Mutations in a minibinder against a bacterial death-on-curing family protein

Target sequence: MMPLQSYGGEDLYPTIIDKAARLAFGLINNHPFIDGNKRIGTHAMLVFLALNDVELSYGDDELIDVIMSVAAGETNEKALRAWISSH

Starting binder, 92 residues: MSEEFKEAKEKLKGLNKDEIIEVIKEKAIEKGYSEEFISNLVNSLELIYEVAKDTKGSLSFYLFVLAYINVSKVGVDIYDYEEILEEVKELQ

Predicted structure:
Amino acid sequence: MMPLQSYGGEDLYPTIIDKAARLAFGLINNHPFIDGNKRIGTHAMLVFLALNDVELSYGDDELIDVIMSVAAGETNEKALRAWISSH
Amino acid sequence: MSEEFKEAKEKLKGLNKDEIIEVIKEKAIEKGYSEEFISNLVNSLELIYEVAKDTKGSLSFYLFVLAYINVSKVGVDIYDYEEILEEVKELQ
């Protein structure tokens, strides 16, 4: 028995998290802006999630640390997605 | 939002995704950015569209406006999260 398996809701939620991670990771690492790619990527991710009714709970240092790790090549997209999914 | 944001918004208003990317790309070429930068820029614009097109198209448009400002000028005004969220919701 799967107590959290309401049908389409769970499928949509993982898809939203996947998209959020992809957006942040791409903007941070593709450097499409002259300046502020980490900040723009982070804010775009958070706004995307909020528009899809997902609000994360984290300490300021936690978010900064994970974004800096992504920018340094130390956290891949899958790990970023796991971080987003865990809160 | 700044006057630069309002002017860029009007420049891109009513255009489809391919038209917006072309306008941004042409501006970047005009400003003398490298082929590598422009390729990364275009790839990022395509990514933004693919991620946001079905659920929150207004975010993609907001980011396109920022990208246009960025290649048109030195630097980009980066508003805090709450200001961005309010602007994107207003665009919806």

The site on the target combined a largely hydrophobic helical surface, including Leu23, Leu27, Ala44, Val47, Phe48 and Leu51, with a loop carrying Pro32, Phe33 and Ile34. Its polar residues included Lys19, Arg22, Asn30, Arg39 and His43. The binder covered it with helices 3, 4 and 5 and adjoining loops.

All structures and effects were computed, with outcomes taken from interface scores and none measured experimentally. Each mutant was made from, and compared with, the best design so far, called the incumbent.

1. Lys56→Leu scored about level with the starting design, which remained the incumbent. In this binder loop, leucine lay against target Leu51 just as lysine had. The hydrocarbon portion of lysine was apparently sufficient for that contact.

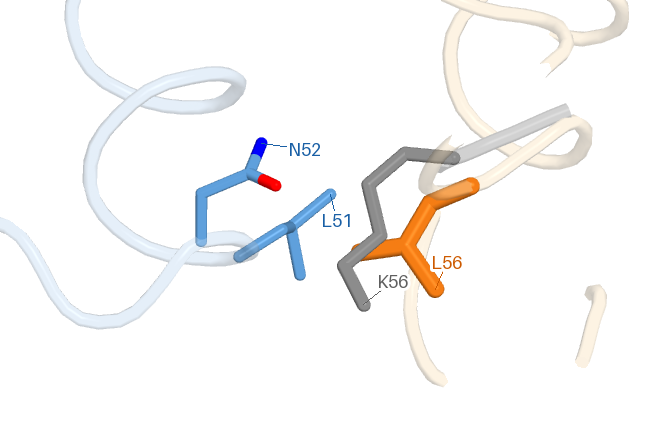
Lys56→Leu beside target Leu51 and Asn52, with the old side chain gray, the new one orange and target residues blue. The close-ups each come from a single predicted structure, whose polar contacts are dashed; the text follows the consensus of the predictions, so the two can differ.

2. Ile48→Tyr + Leu63→Met was inferior by the score. Binder position 48, in helix 3, added target Leu23 to its contact with Leu27, while position 63, in helix 4, spread from target Ala44 to Leu27, Phe33 and Ile40. However, binder Leu47, Val51 and Leu85 each lost a contact, suggesting that the larger pair displaced its neighbors.

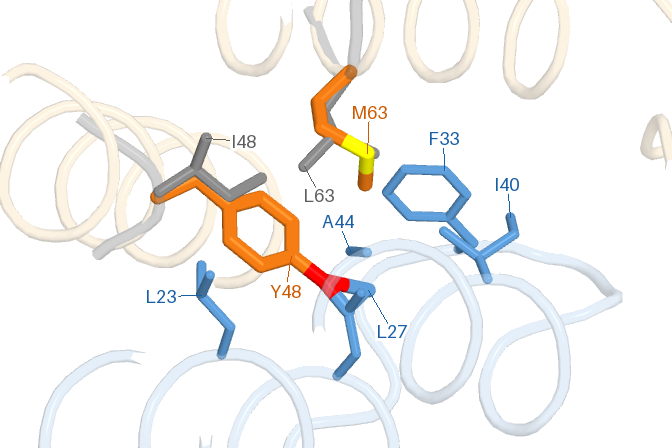
Ile48→Tyr + Leu63→Met with target Leu23, Leu27, Phe33, Ile40 and Ala44.

3. Ser44→Leu proved far inferior. The serine, in binder helix 3, had rested against target Pro32, whereas the mutant could not be placed reliably on the target. Leucine may have been too bulky for this close approach.

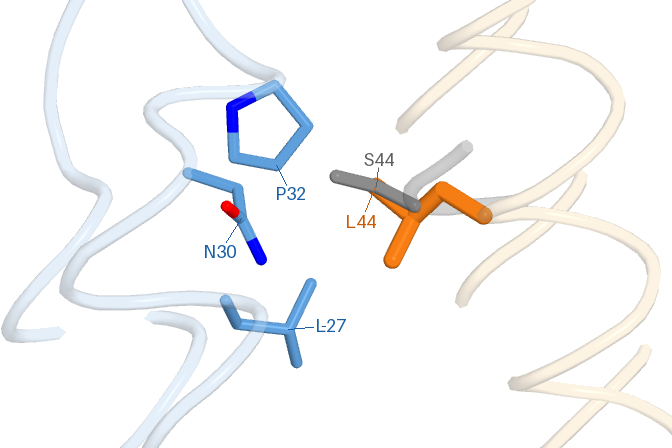
Ser44→Leu near target Leu27, Asn30 and Pro32.

4. Tyr79→His left the score essentially unchanged. This binder loop position exchanged a backbone hydrogen bond to target His43 for a hydrogen bond to target Arg39, which also formed a salt bridge with binder Glu82. Binder Lys56, Leu59 and Ala67 lost hydrophobic contacts, perhaps offsetting the gains.

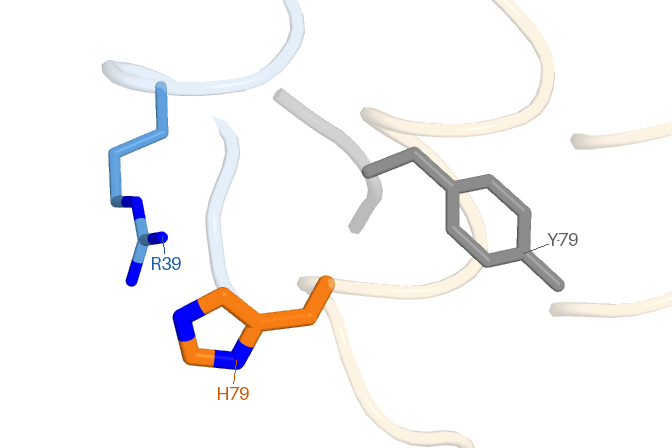
Tyr79→His beside target Arg39.

5. Ser44→Thr + Glu87→Ala was superior by the score and became the incumbent. Binder Thr44 kept the contact with target Pro32 and also packed against and hydrogen-bonded to target Asn30. Threonine retains a hydroxyl while adding only a methyl group, which plausibly suited this partly polar spot. Binder position 87, in helix 5, had no persistent target contact in either form, but the two mutations were not tested separately.

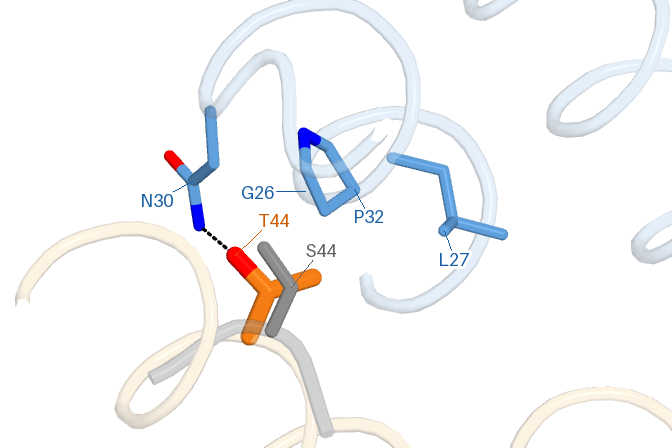
Ser44→Thr with target Gly26, Leu27, Asn30 and Pro32.

6. Leu41→Phe gave a markedly inferior score. The new ring in binder helix 3 met target Pro32, as leucine had, but binder Phe37 lost its own contact with that proline. The two rings may have competed for space, and a new hydrogen bond from binder Asn70 to the proline's backbone did not compensate.

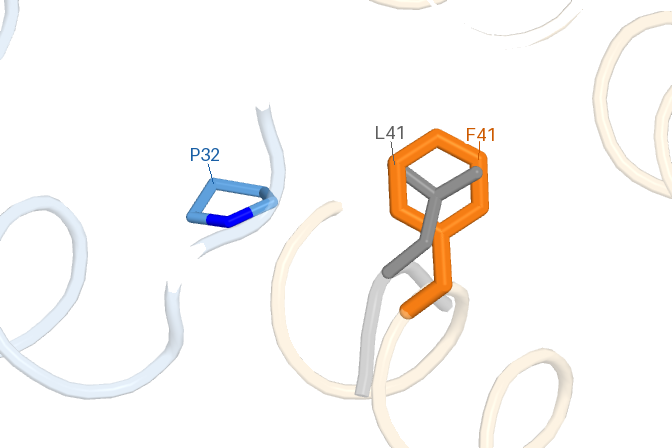
Leu41→Phe beside target Pro32.

7. Thr55→Val made no appreciable difference. The threonine in this binder loop had touched target Phe48 and Asn52, while the similarly shaped valine touched target Leu51. Replacing the hydroxyl with a methyl group seemed only to trade one set of contacts for another.

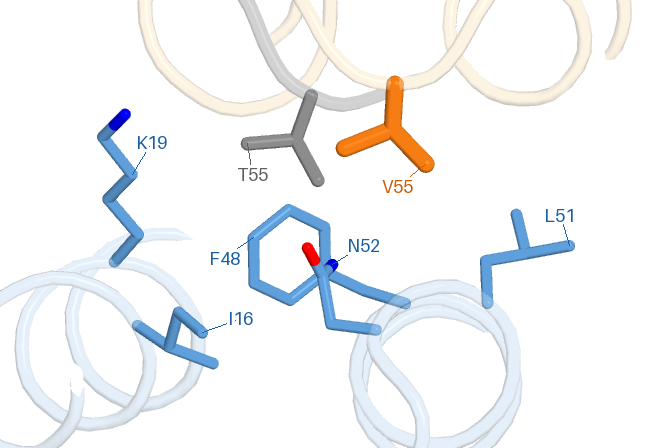
Thr55→Val with target Ile16, Lys19, Phe48, Leu51 and Asn52.

8. Leu47→Trp was inferior to the incumbent. From binder helix 3, tryptophan retained target Arg22 and Leu23 and also reached Gly26. Meanwhile binder Val51, Leu63 and Tyr81 lost contact with target Phe48, Ala44 and His43, respectively. The large indole probably altered how the binder sat on the helical surface.

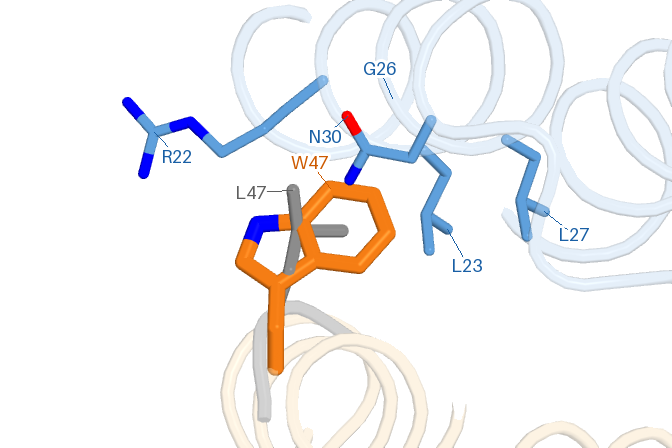
Leu47→Trp with target Arg22, Leu23, Gly26, Leu27 and Asn30.

9. Ile78→Leu was roughly equivalent by the score. The binder loop still packed against target Arg39 and Ile40, although it no longer touched Gly36. Either branching pattern appeared acceptable at this side-chain size.

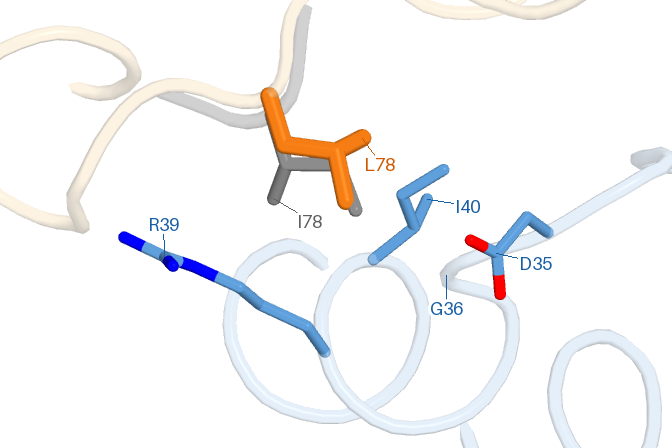
Ile78→Leu with target Asp35, Gly36, Arg39 and Ile40.

10. Ala67→Leu earned a superior score and replaced the incumbent. Alanine, in binder helix 4, had reached only target Phe33, whereas leucine covered Pro32 as well. Binder Asn70 gained a hydrogen bond to the backbone of that proline, while binder Leu41 lost contact with it. The longer aliphatic side chain probably filled spare room beside the two nonpolar rings.

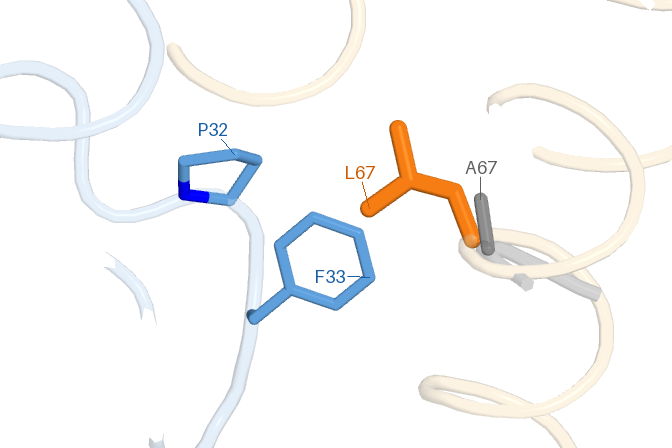
Ala67→Leu against target Pro32 and Phe33.

11. Thr44→Leu + Glu50→Trp was inferior by a wide margin. Binder Leu44 touched target Gly26, Leu27 and Pro32 but had no hydroxyl to bond with Asn30. Binder Trp50, also in helix 3, reached target Pro14, Lys19 and Arg22, where glutamate had made no lasting contact. Leucine at 44 had already scored poorly alone, making it the likelier cause, though the effect of tryptophan remained unknown.

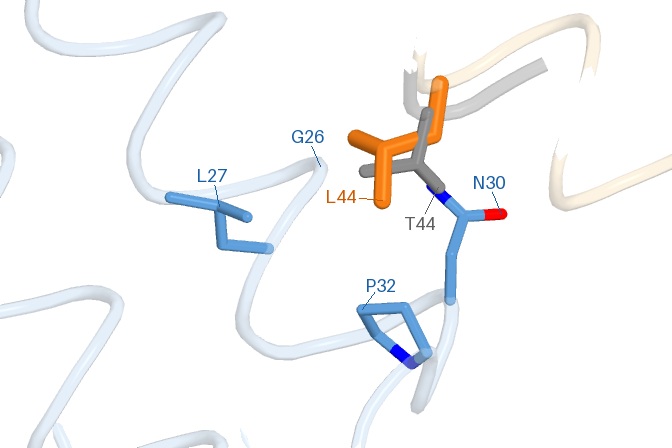
Thr44→Leu with target Gly26, Leu27, Asn30 and Pro32.

12. Phe64→Ala yielded an inferior score. Neither side chain at this position in binder helix 4 made steady contact with the target, so the contacts did not explain the result. The ring may have supported the binder's own fold.

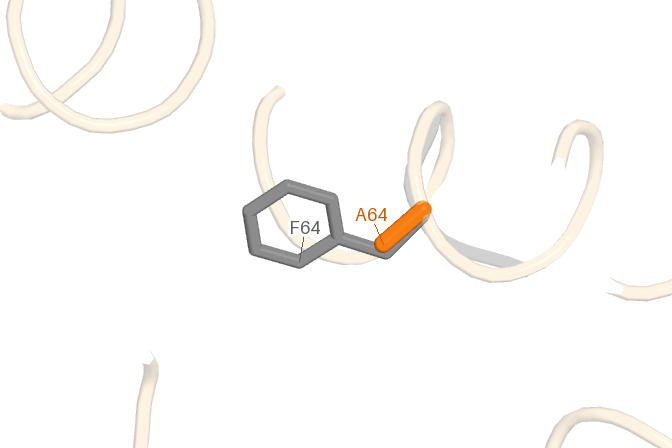
Phe64→Ala, with no target residue near enough to be drawn.

13. Ala52→Met + Leu66→Phe scored as far inferior. In binder helix 3, position 52 went from grazing target Phe48 to packing against it and Leu23; in helix 4, position 66 added target Ile40 to Phe33. Binder Asp54 lost its salt bridge to target Lys19, binder Asn70 its bond to the Pro32 backbone, and binder Val76 its contact with Phe33. Overfilling was plausible, but could not be assigned to either mutation.

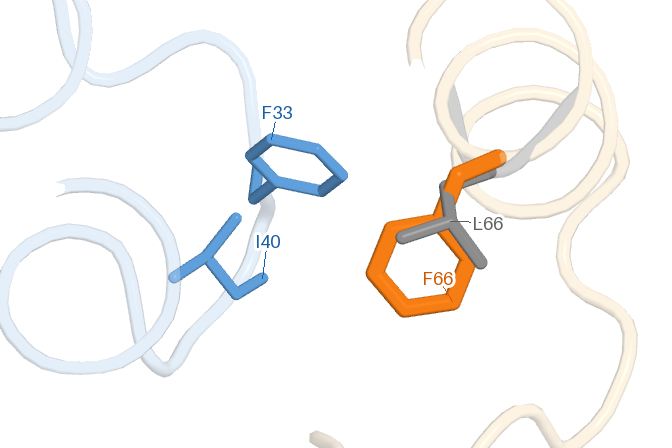
Leu66→Phe beside target Phe33 and Ile40.

14. Phe37→Tyr + Val51→Leu approximately matched the incumbent. Both lay in binder helix 3. Tyr37 kept target Pro32 and added a hydrogen bond to its backbone, while Leu51 met target Lys19, Arg22 and Leu23, as valine had. Binder Tyr33 lost target Ile34, which may have cancelled any benefit of these conservative changes.

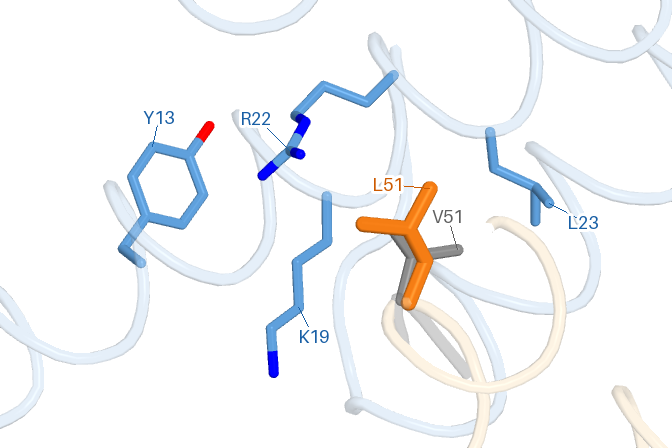
Val51→Leu with target Tyr13, Lys19, Arg22 and Leu23.

15. Val74→Gly was superior, and this mutant became the incumbent. The binder loop position only grazed target Ile34 before and after, leaving the gain unexplained by contacts. Glycine permits backbone angles that valine disfavors and might have relaxed the loop.

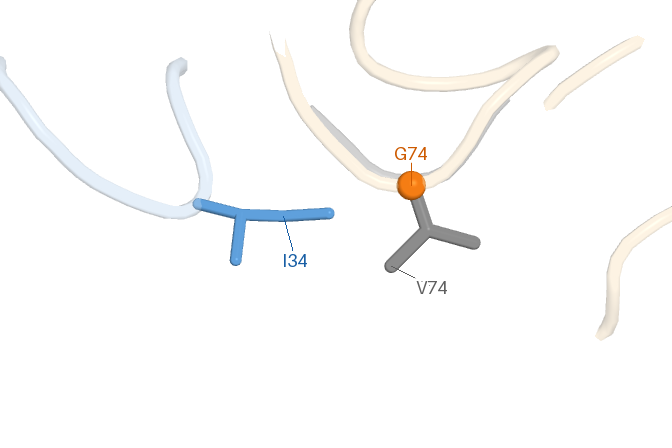
Val74→Gly near target Ile34.

16. With Asn70→Leu, the score was greatly inferior. Leucine, in binder helix 4, preserved the packing against target Phe33 and Ile34 but could not form asparagine's hydrogen bonds to the backbone of target Pro32 and Ile34. Covering those polar groups with a hydrocarbon of similar size probably left them without partners.

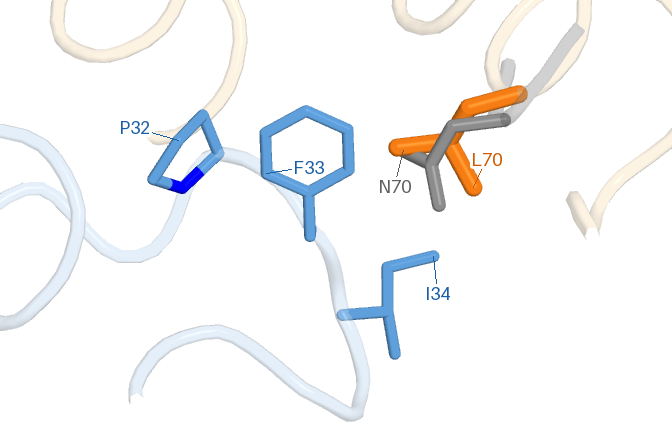
Asn70→Leu against target Pro32, Phe33 and Ile34.

17. Asp80→Tyr + Leu85→Tyr had little effect on the score. Binder loop position 80 remained only marginally in touch with target His43. In binder helix 5, Tyr85 added target Ala50 to Val47 and Leu51, but binder Asn70 and Ile78 lost packing against target Ile34 and Ile40, respectively. Gains and losses seemed to balance.

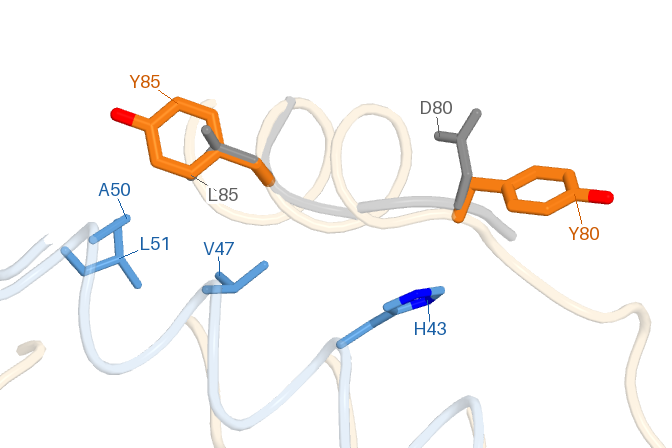
Asp80→Tyr + Leu85→Tyr with target His43, Val47, Ala50 and Leu51.

18. Leu63→Asn + Leu66→Phe was substantially inferior. These leucines in binder helix 4 had packed against target Ala44 and Phe33, respectively; the mutant yielded no dependable binding geometry. A polar amide on a hydrophobic surface could have been responsible, as could the bulk of Phe66, which appeared in two poorly scoring mutants but never alone.

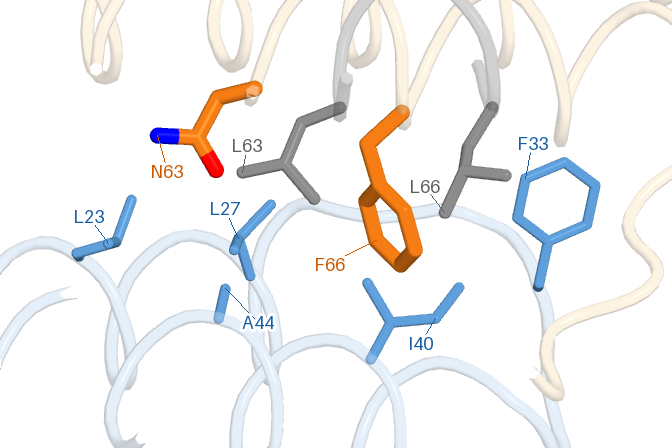
Leu63→Asn + Leu66→Phe with target Leu23, Leu27, Phe33, Ile40 and Ala44.

19. Asp54→Leu scored on a par with the incumbent, which was retained. Aspartate in this binder loop had touched target Tyr13 and formed a salt bridge with Lys19. Leucine instead packed against target Thr15, Ile16, Lys19 and Phe48, with its backbone hydrogen-bonded to Asn52, and binder Glu50 gained a salt bridge to target Arg22. The two arrangements appeared to serve about equally well.

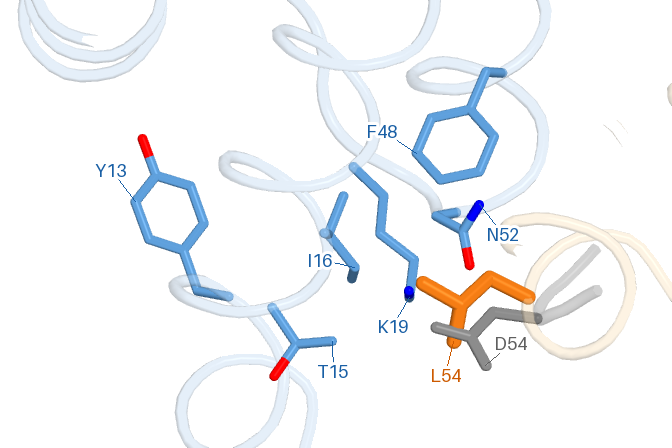
Asp54→Leu with target Tyr13, Thr15, Ile16, Lys19, Phe48 and Asn52.

The best design carried Ser44→Thr + Ala67→Leu + Val74→Gly + Glu87→Ala. It was far superior to the starting binder by the score, and its interface was predicted with confidence.

Final sequence: MSEEFKEAKEKLKGLNKDEIIEVIKEKAIEKGYSEEFISNLVNTLELIYEVAKDTKGSLSFYLFVLLYINVSKGGVDIYDYEEILEAVKELQ

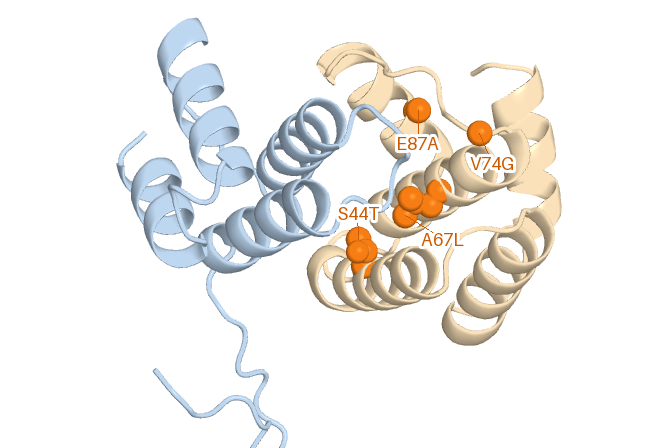
The final complex, with the target pale blue, the binder pale orange and side chains that differ from the start shown as orange spheres.

The predictions favored, above all, a close fit around target Asn30 and the Pro32–Ile34 loop. On the binder, this meant a small hydroxyl-bearing residue at 44, leucine at 67 against the proline and phenylalanine rings, and asparagine at 70 to hydrogen-bond with the target backbone. Binder Tyr33, Phe37, Leu66 and Val76 completed the packing around this loop.

On the target's helices, the predictions favored mostly medium-sized hydrophobic side chains. Binder Leu47 and Val51 covered the region of target Arg22, Leu59 and Leu63 met target Phe48 and Ala44, and Ile78 lay against target Arg39 and Ile40. Binder Tyr81, Ile84 and Leu85 gathered around target Val47. With little or no direct contact, glycine at binder position 74 and phenylalanine at 64 were also preferred, while the binder loop positions 54–56, 78 and 79 tolerated the substitutions tried.

The changes to avoid, by these predictions, were leucine at binder position 44 or 70, large aromatic rings at 41 or 47, and removal of the ring at 64. Mutants altering binder Leu63 or Leu66 also fared poorly, although each carried a second mutation. A side chain that touched more of the target was often no improvement when established contacts were lost elsewhere.